The target is an HTH dtxR-type domain-containing protein from Haloferacaceae: MGQLPRYLVAICELERCHGSPVPTGSVATELGRSPSTTTEMIQRLEDEGLVVYERYAGVSLTPEGERKAAELTHTFETLCTFCRDILQLEDYEAEAMRLTGSVSPVVADRLEATLLE

The starting binder is a nanobody, numbered sequentially along its chain: QLQLVESGGGLVQAGGSLRLSCTASGSVSGMGWFRQGPGKEREFVAYIGVILGSKYYADSVKGRFTISRDNAKNTLYLQMNSLKSEDTAVYYCAAERPYSTYLDVWGKGTRVTVSS

Modelled complex:
Amino acid sequence: MGQLPRYLVAICELERCHGSPVPTGSVATELGRSPSTTTEMIQRLEDEGLVVYERYAGVSLTPEGERKAAELTHTFETLCTFCRDILQLEDYEAEAMRLTGSVSPVVADRLEATLLE
Amino acid sequence: QLQLVESGGGLVQAGGSLRLSCTASGSVSGMGWFRQGPGKEREFVAYIGVILGSKYYADSVKGRFTISRDNAKNTLYLQMNSLKSEDTAVYYCAAERPYSTYLDVWGKGTRVTVSS
């Protein structure tokens, strides 16, 4: 899974603790990244319409950002099940992580419908 | 219908320990614990994420409470140590349905009373 999607997921998870908006410092701490790198990535997410960034207040998910985070999470869970149950891989979570972001939600949904059900 | 069932609440002396469990009847994504004390608003206690696997705690419980999850049993746990009277509350398990963007499934809660 690429860098940018990891920030989106972290913001989504942190909303469970902090509510919205999420402090940018909490995002940086969670991901072990510098404040400047974190701000840059948040701004890229904002450019894609996935978050709203308010300097000095924090970051919030847009409806599209929420939907995208949920898709990534479900895709990861589906790939974990596929790698574990069908491919019988020992390190199936690591493989699912590598595949998440490269395997589209459409492909993951088809895997679930055809091979996992 | 997806349901969350908490257990493990009860009466415990200050300084004691208690372990809460929450079993989901179907597939869930992220899971967490919330609590509501007498005359107070419901507040966050702990959350465990799926992809990042991170554990998040309210400052008031950090170092004393431990959240964990057994995915094979579809069960969430909260180990509560060094309990204080201010931990007295109804504890709720909450979860996200697959494809959900919210903690939109809630249990009925389990009562924890910490006496002096």

All structures and effects on binding described here are computed predictions, not measurements.

What does p.Ile51Phe do to the starting binder, whose Ile51 rests against the target's Val9, Leu72, Thr73, Phe76 and Met97? Predicted binding is stronger, and this design becomes the parent sequence, the base for further replacements. Phe51 keeps those neighbours except Thr73 and also reaches target Met1 and Thr100, while binder Leu52 leaves Val9. The larger aromatic side chain probably fills this mostly hydrophobic patch more fully.

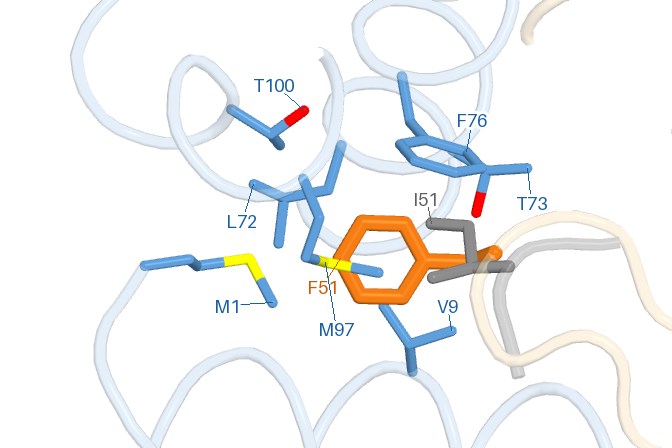
The p.Ile51Phe site, with the old side chain gray, the new one orange and target residues, including Met1, Val9, Phe76 and Met97, blue. In every panel, a dashed line is a polar contact in that particular model; a bond that most other predictions lack is treated as absent in the text.

Binder Tyr47 lies against target Glu13, Arg16 and Cys17, so how does p.Tyr47Ile fare? Computed binding goes down sharply from that of the parent sequence. Ile47 only grazes Arg16 and Cys17, and binder Tyr56 loses its hold on Glu13, although other contacts appear elsewhere. A short, branched side chain seems unable to cover this stretch of helix as tyrosine does.

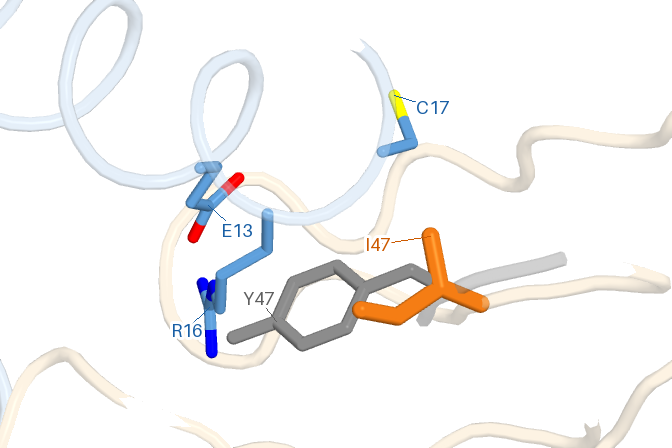
The p.Tyr47Ile replacement beside target Glu13, Arg16 and Cys17.

What follows from p.Val50Pro/p.Thr101Pro, where binder Val50 touches target Phe76 and Glu77, and binder Thr101 touches target Glu66 and hydrogen-bonds through its backbone to Arg16? Predicted affinity is higher, and both prolines enter the parent sequence. Pro50 sits against target Glu13 and Thr73, while Pro101 keeps the threonine's contacts and adds target Ala70. The backbones of binder Phe51 and Leu52 gain hydrogen bonds to Glu13. Proline may steady a useful loop shape, but neither replacement can be credited alone.

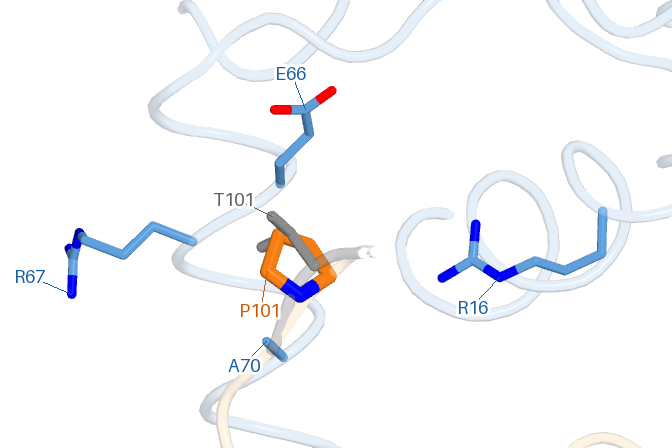
The p.Thr101Pro replacement with target Arg16, Glu66, Arg67 and Ala70.

Binder Gly49 skims target Glu13, Leu52 contacts target Ala10, Glu13 and Glu30, Tyr56 hydrogen-bonds to those glutamates, and Tyr99 hydrogen-bonds to target His74 and Asp109. What is the effect of p.Gly49Ile/p.Leu52Ile/p.Tyr56Phe/p.Tyr99Phe? Predicted binding is much weaker, and the parent sequence stays. The binder cannot be placed reliably, so its new contacts are unknown. Removing the tyrosine hydroxyls or crowding position 49 could be responsible, though the effects cannot be separated.

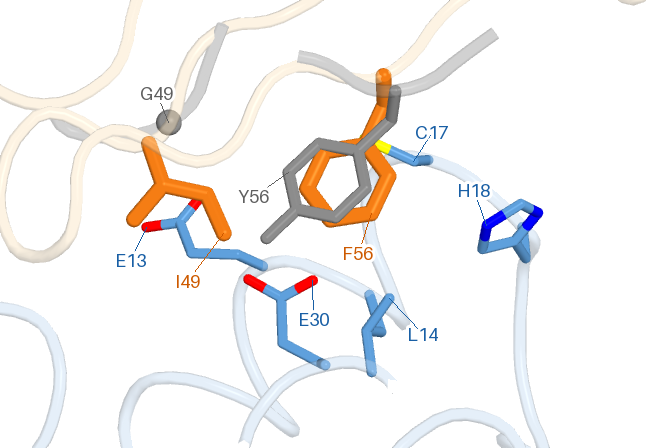
The p.Gly49Ile/p.Tyr56Phe replacements near target Glu13, Leu14, Cys17, His18 and Glu30.

How does p.Tyr99His compare with the parent sequence, in which Tyr99 leans on target His74 and hydrogen-bonds to both His74 and Asp109? Its predicted affinity is far lower. His99 still touches and bonds to His74, but the link to Asp109 is gone. Histidine is shorter than tyrosine, so the inability to reach that aspartate is a likely cause.

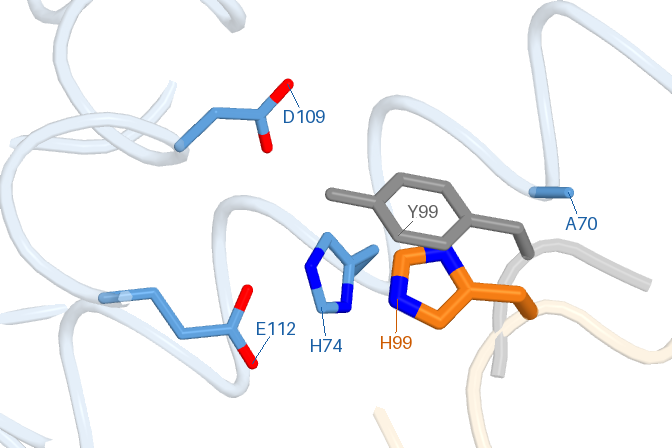
The p.Tyr99His replacement among target Ala70, His74, Asp109 and Glu112.

What happens with p.Leu103Thr, given that binder Leu103 rests on target Arg16? Computed binding goes down steeply, and the replacement is dropped. No dependable arrangement of the complex emerges. Leucine may shelter the hydrocarbon part of the arginine side chain in a way that the smaller, more polar threonine cannot.

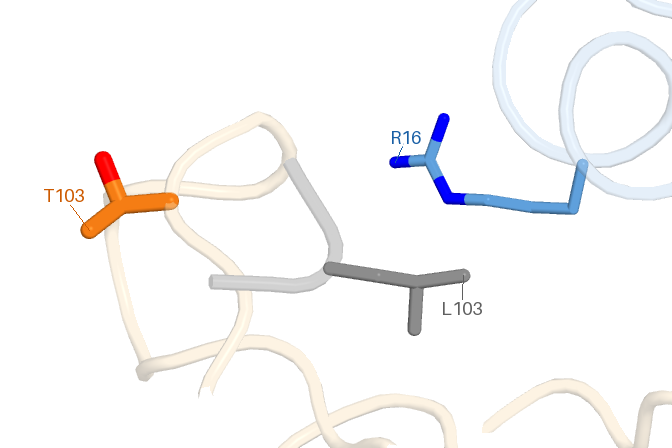
An overlay showing p.Leu103Thr next to target Arg16.

Binder Ser29 hydrogen-bonds to target Glu77, Tyr47 touches target Glu13 and Arg16, Pro50 touches target Glu13 and Thr73, and Tyr56 spans target Glu13, Leu14, Cys17 and Glu30. Where does p.Ser29Arg/p.Tyr47Arg/p.Pro50Lys/p.Tyr56Leu lead? It leaves predicted binding far weaker than for the parent sequence. The modelled complex is too uncertain to show contacts. Positive charges might seem suited to the nearby glutamates, but the long side chains may not fit, and aromatic rings are lost at the same time.

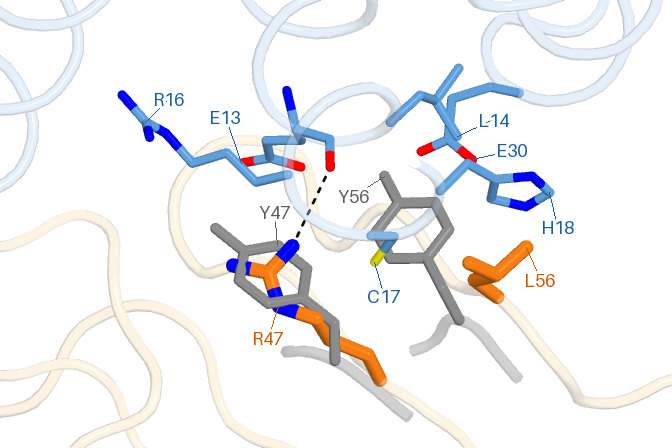
The p.Tyr47Arg/p.Tyr56Leu replacements with target Glu13, Leu14, Arg16, Cys17 and Glu30.

What comes of p.Leu52Ile/p.Tyr99Gly, which alters the leucine beside target Ala10, Glu13 and Glu30 and the tyrosine bonded to target His74 and Asp109? Predicted affinity is much lower, so neither replacement is kept. The binder has no trustworthy placement. Glycine removes the side chain that reaches Asp109, which fits the result with histidine, although Ile52 may also contribute.

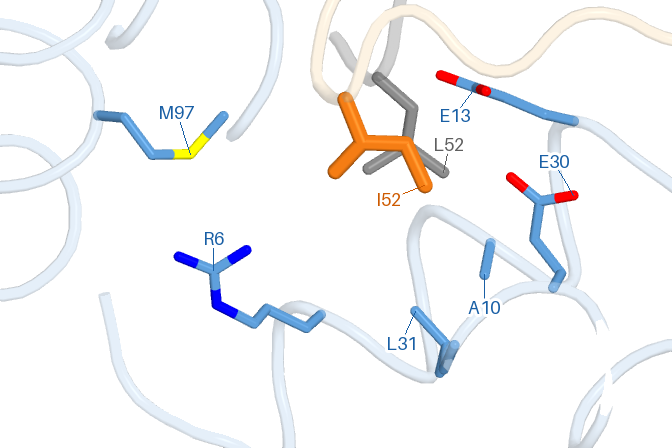
The p.Leu52Ile replacement amid target residues including Ala10, Glu13, Glu30 and Met97.

Target Arg16 meets the binder's Tyr47 ring, forms a salt bridge with its Glu96 and hydrogen-bonds to its Pro101 backbone, while binder Tyr102 hydrogen-bonds to target Glu66. How does p.Tyr47Phe/p.Glu96Thr/p.Pro101Asn/p.Tyr102Met turn out? Computed binding goes down a long way, and the parent sequence is unchanged. Asn101 gains hydrogen bonds to Glu66, but Met102 loses that partner, Phe47 no longer touches target Glu13, and Thr96 hardly reaches Arg16. The losses apparently outweigh the gains, with no single cause isolated.

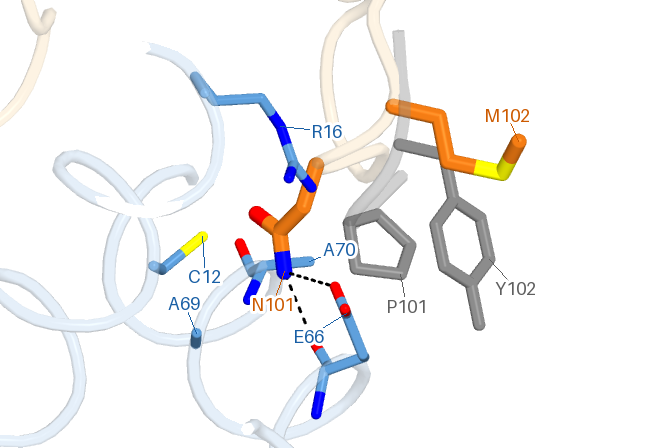
The p.Pro101Asn/p.Tyr102Met replacements beside target Cys12, Arg16, Glu66, Ala69 and Ala70.

What does p.Glu96Arg do on its own, at the binder residue that forms a salt bridge with target Arg16? Predicted binding is much weaker, and the design is set aside. Arg96 puts a positive charge close to Arg16, and binder Phe44 loses contact with that arginine. Repulsion between like charges is a plausible reason, so the result need not mean that the salt bridge is essential.

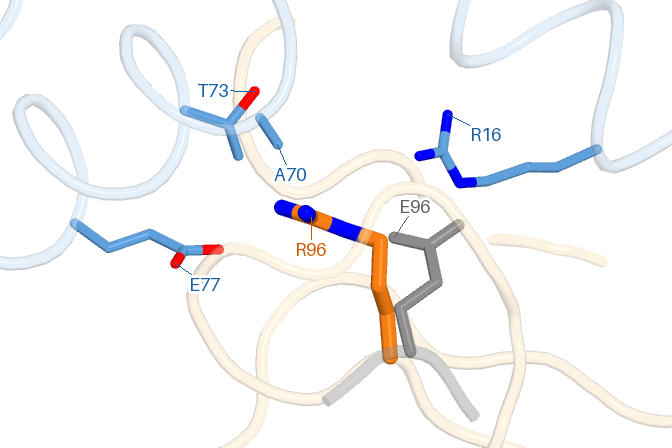
The p.Glu96Arg replacement with target Arg16, Ala70, Thr73 and Glu77.

Binder Leu52 contacts target Ala10, Glu13 and Glu30, Ser54 hydrogen-bonds to that same Glu30, Glu96 pairs with target Arg16, and Pro101 meets target Arg16, Glu66 and Ala70. What results from p.Leu52Phe/p.Ser54Lys/p.Glu96Ala/p.Pro101Ser? Computed binding goes up greatly, and all four replacements join the parent sequence.

Phe52 occupies a different patch, against target Glu93, Ala94 and Met97, with a backbone hydrogen bond to Glu93. Lys54 forms a salt bridge with Glu30 and bonds to its backbone. Ala96 gives up the salt bridge to Arg16, Ser101 keeps the backbone bond to it, and binder Tyr47 gains hydrogen bonds to Glu13 and Arg16. The new aromatic packing and charge pair may drive the gain, but no replacement is tested separately.

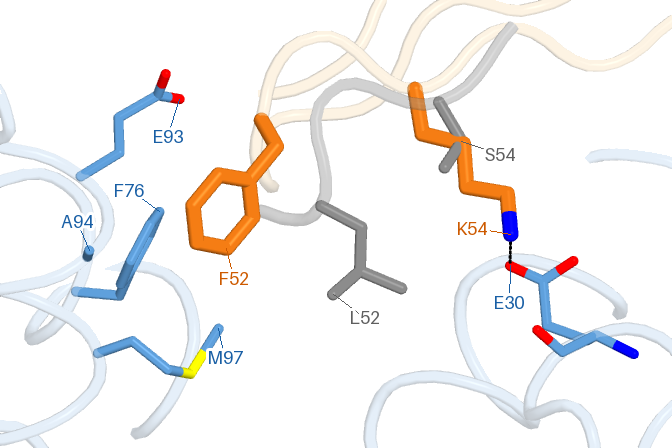
An overlay showing p.Leu52Phe/p.Ser54Lys with target Glu30, Phe76, Glu93, Ala94 and Met97.

With binder Leu103 still against target Arg16, what does p.Leu103Gln bring? Predicted affinity is far lower than for the parent sequence. Gln103 makes no lasting contact with the target, and the hydrogen bonds from binder Tyr47 to target Glu13 and from binder Phe52 to target Glu93 disappear. Together with the threonine result, this suggests that the position needs a hydrophobic side chain.

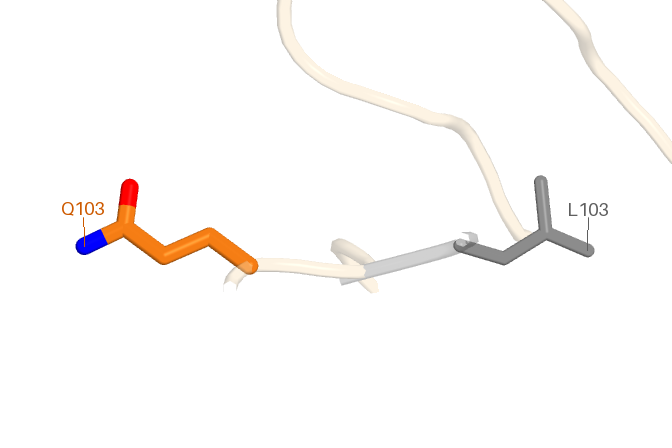
An overlay showing the binder's p.Leu103Gln site.

How does the binder respond to p.Phe51Leu, at the ring nestled among target Met1, Val9, Thr73, Phe76 and Met97? Predicted binding is much weaker, so Phe51 stays. Leu51 retains Val9, Phe76 and Met97 but misses Met1 and Thr73, and neighbouring binder Phe52 loses its backbone bond to target Glu93. Like the original isoleucine, leucine probably fills too little of this patch.

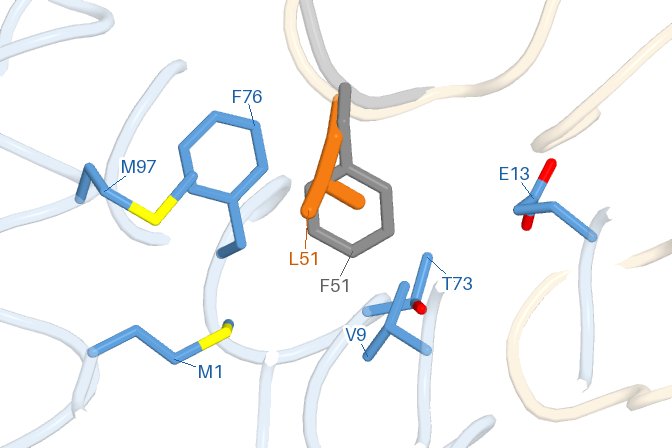
The p.Phe51Leu replacement among target Met1, Val9, Glu13, Thr73, Phe76 and Met97.

Binder Pro50 now touches target Glu13, Thr73 and Glu77, and the backbone of binder Ser100 bonds to target Arg16. What is expected of p.Pro50Asn/p.Ser100Met? Computed binding goes down markedly, and neither replacement is carried forward. Met100 preserves the backbone bond, while Asn50 hydrogen-bonds to Glu77 but leaves Glu13 and Thr73. Binder Tyr47 also loses its bond to Glu13. Losing proline's shape may unsettle the loop, though a cost from methionine cannot be excluded.

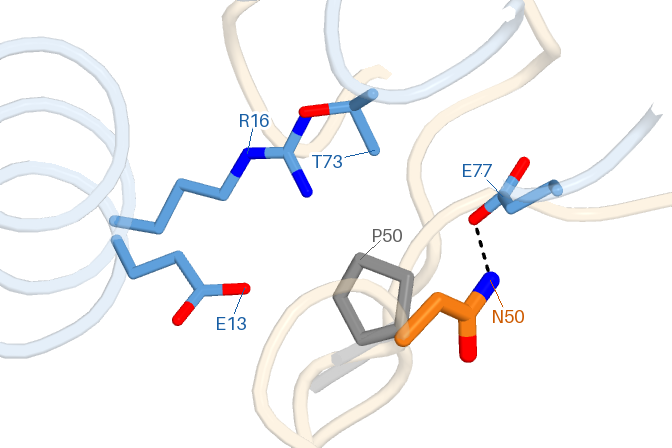
The p.Pro50Asn replacement near target Glu13, Arg16, Thr73 and Glu77.

What about p.Tyr47Gly, now that binder Tyr47 hydrogen-bonds to target Glu13 and Arg16 and also lies against Cys17? Relative to the parent sequence, predicted affinity is much lower. Gly47 has no persistent contact with the target, binder Pro50 parts from target Glu77, and binder Phe52 parts from target Glu93. These more distant losses suggest that the tyrosine helps seat the whole binder.

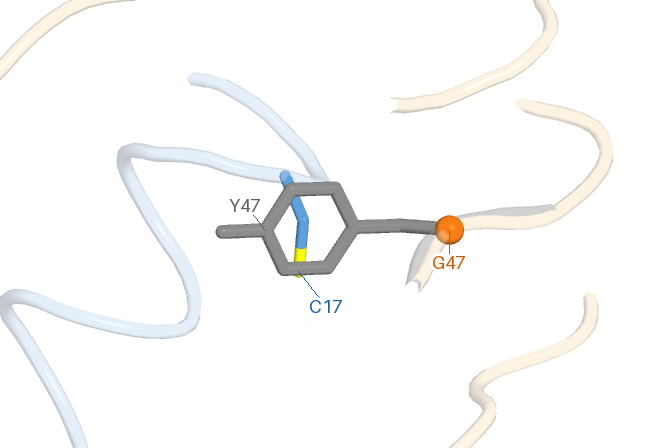
An overlay showing p.Tyr47Gly beside target Cys17.

Binder Ser29 hydrogen-bonds to target Glu77, so what does p.Ser29Lys change? Predicted binding becomes far weaker, and serine is retained. No reliable model of the complex is obtained, so contacts cannot explain the result. Since the design containing Arg29 also fares poorly, this site may lack room for a long, positive side chain despite the nearby glutamate.

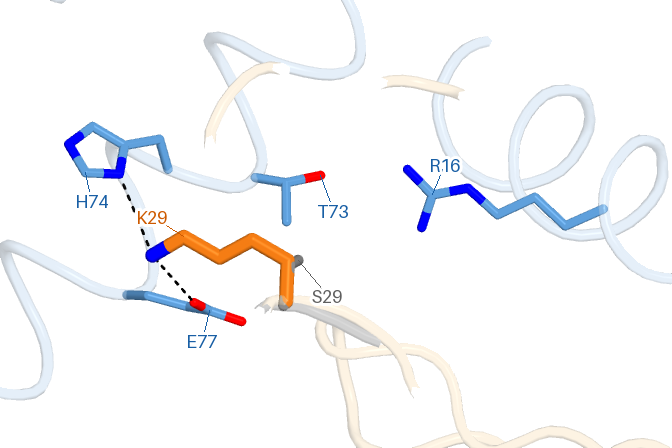
The p.Ser29Lys replacement with target Arg16, Thr73, His74 and Glu77.

How does p.Tyr47Phe/p.Pro50Leu perform, replacing the tyrosine bonded to target Glu13 and Arg16 and the proline against target Glu13, Thr73 and Glu77? Computed binding goes down substantially, and the parent sequence stands. Phe47 still touches target Arg16 and Cys17 but lacks the hydrogen bonds. Leu50 touches Glu77 and bonds through its backbone to Glu13, yet loses Thr73. The missing hydroxyl, a looser loop or both could account for the decline.

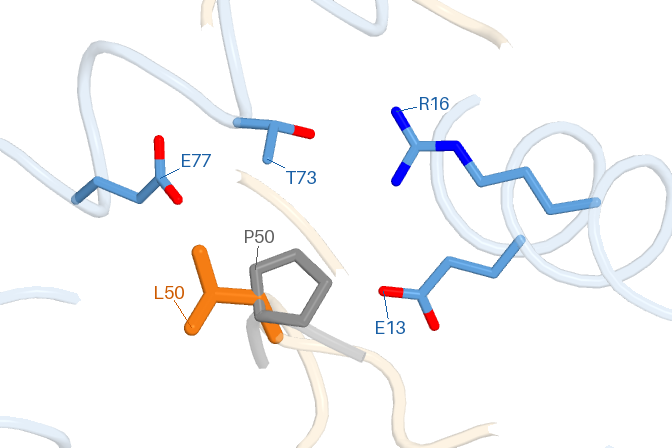
The p.Pro50Leu replacement beside target Glu13, Arg16, Thr73 and Glu77.

The best design overall carries p.Val50Pro/p.Ile51Phe/p.Leu52Phe/p.Ser54Lys/p.Glu96Ala/p.Thr101Ser, with a confidently modelled interface and far stronger predicted binding than the starting nanobody: QLQLVESGGGLVQAGGSLRLSCTASGSVSGMGWFRQGPGKEREFVAYIGPFFGKKYYADSVKGRFTISRDNAKNTLYLQMNSLKSEDTAVYYCAAARPYSSYLDVWGKGTRVTVSS

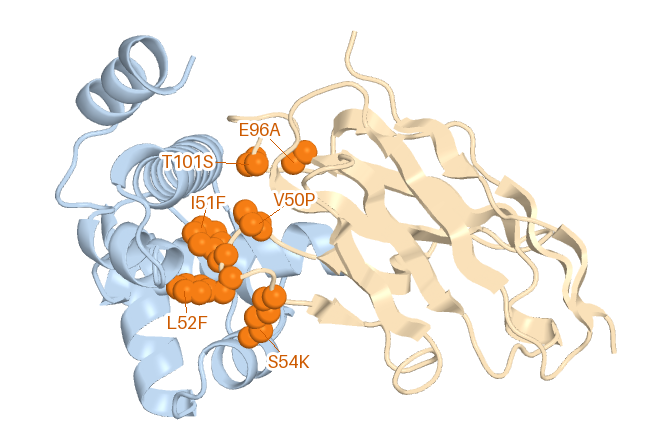
The whole final complex, with the target pale blue, the binder pale orange and the side chains that differ from the start as orange spheres.

Against this target, the predictions favor aromatic packing bordered by well-placed polar contacts. Single replacements give the clearest support to binder Phe51 in the hydrophobic patch around target Val9, Phe76 and Met97, Tyr47 across target Glu13, Arg16 and Cys17, and Tyr99 reaching target His74 and Asp109. They also support hydrophobic Leu103 against target Arg16 and small, polar Ser29 beside target Glu77.

With less certainty, because the evidence comes from combined replacements, the predictions favor binder Pro50 against target Glu13 and Thr73, Phe52 near target Glu93 and Met97, and Lys54 and Tyr56 at target Glu30. Binder positions 100 and 101 hold target Arg16 through their backbones, and position 96 can be alanine in this setting.

The predictions disfavor a positive charge at binder position 96, a long basic side chain at 29, polar residues at 103, and smaller side chains in place of the rings at 47, 51 and 99.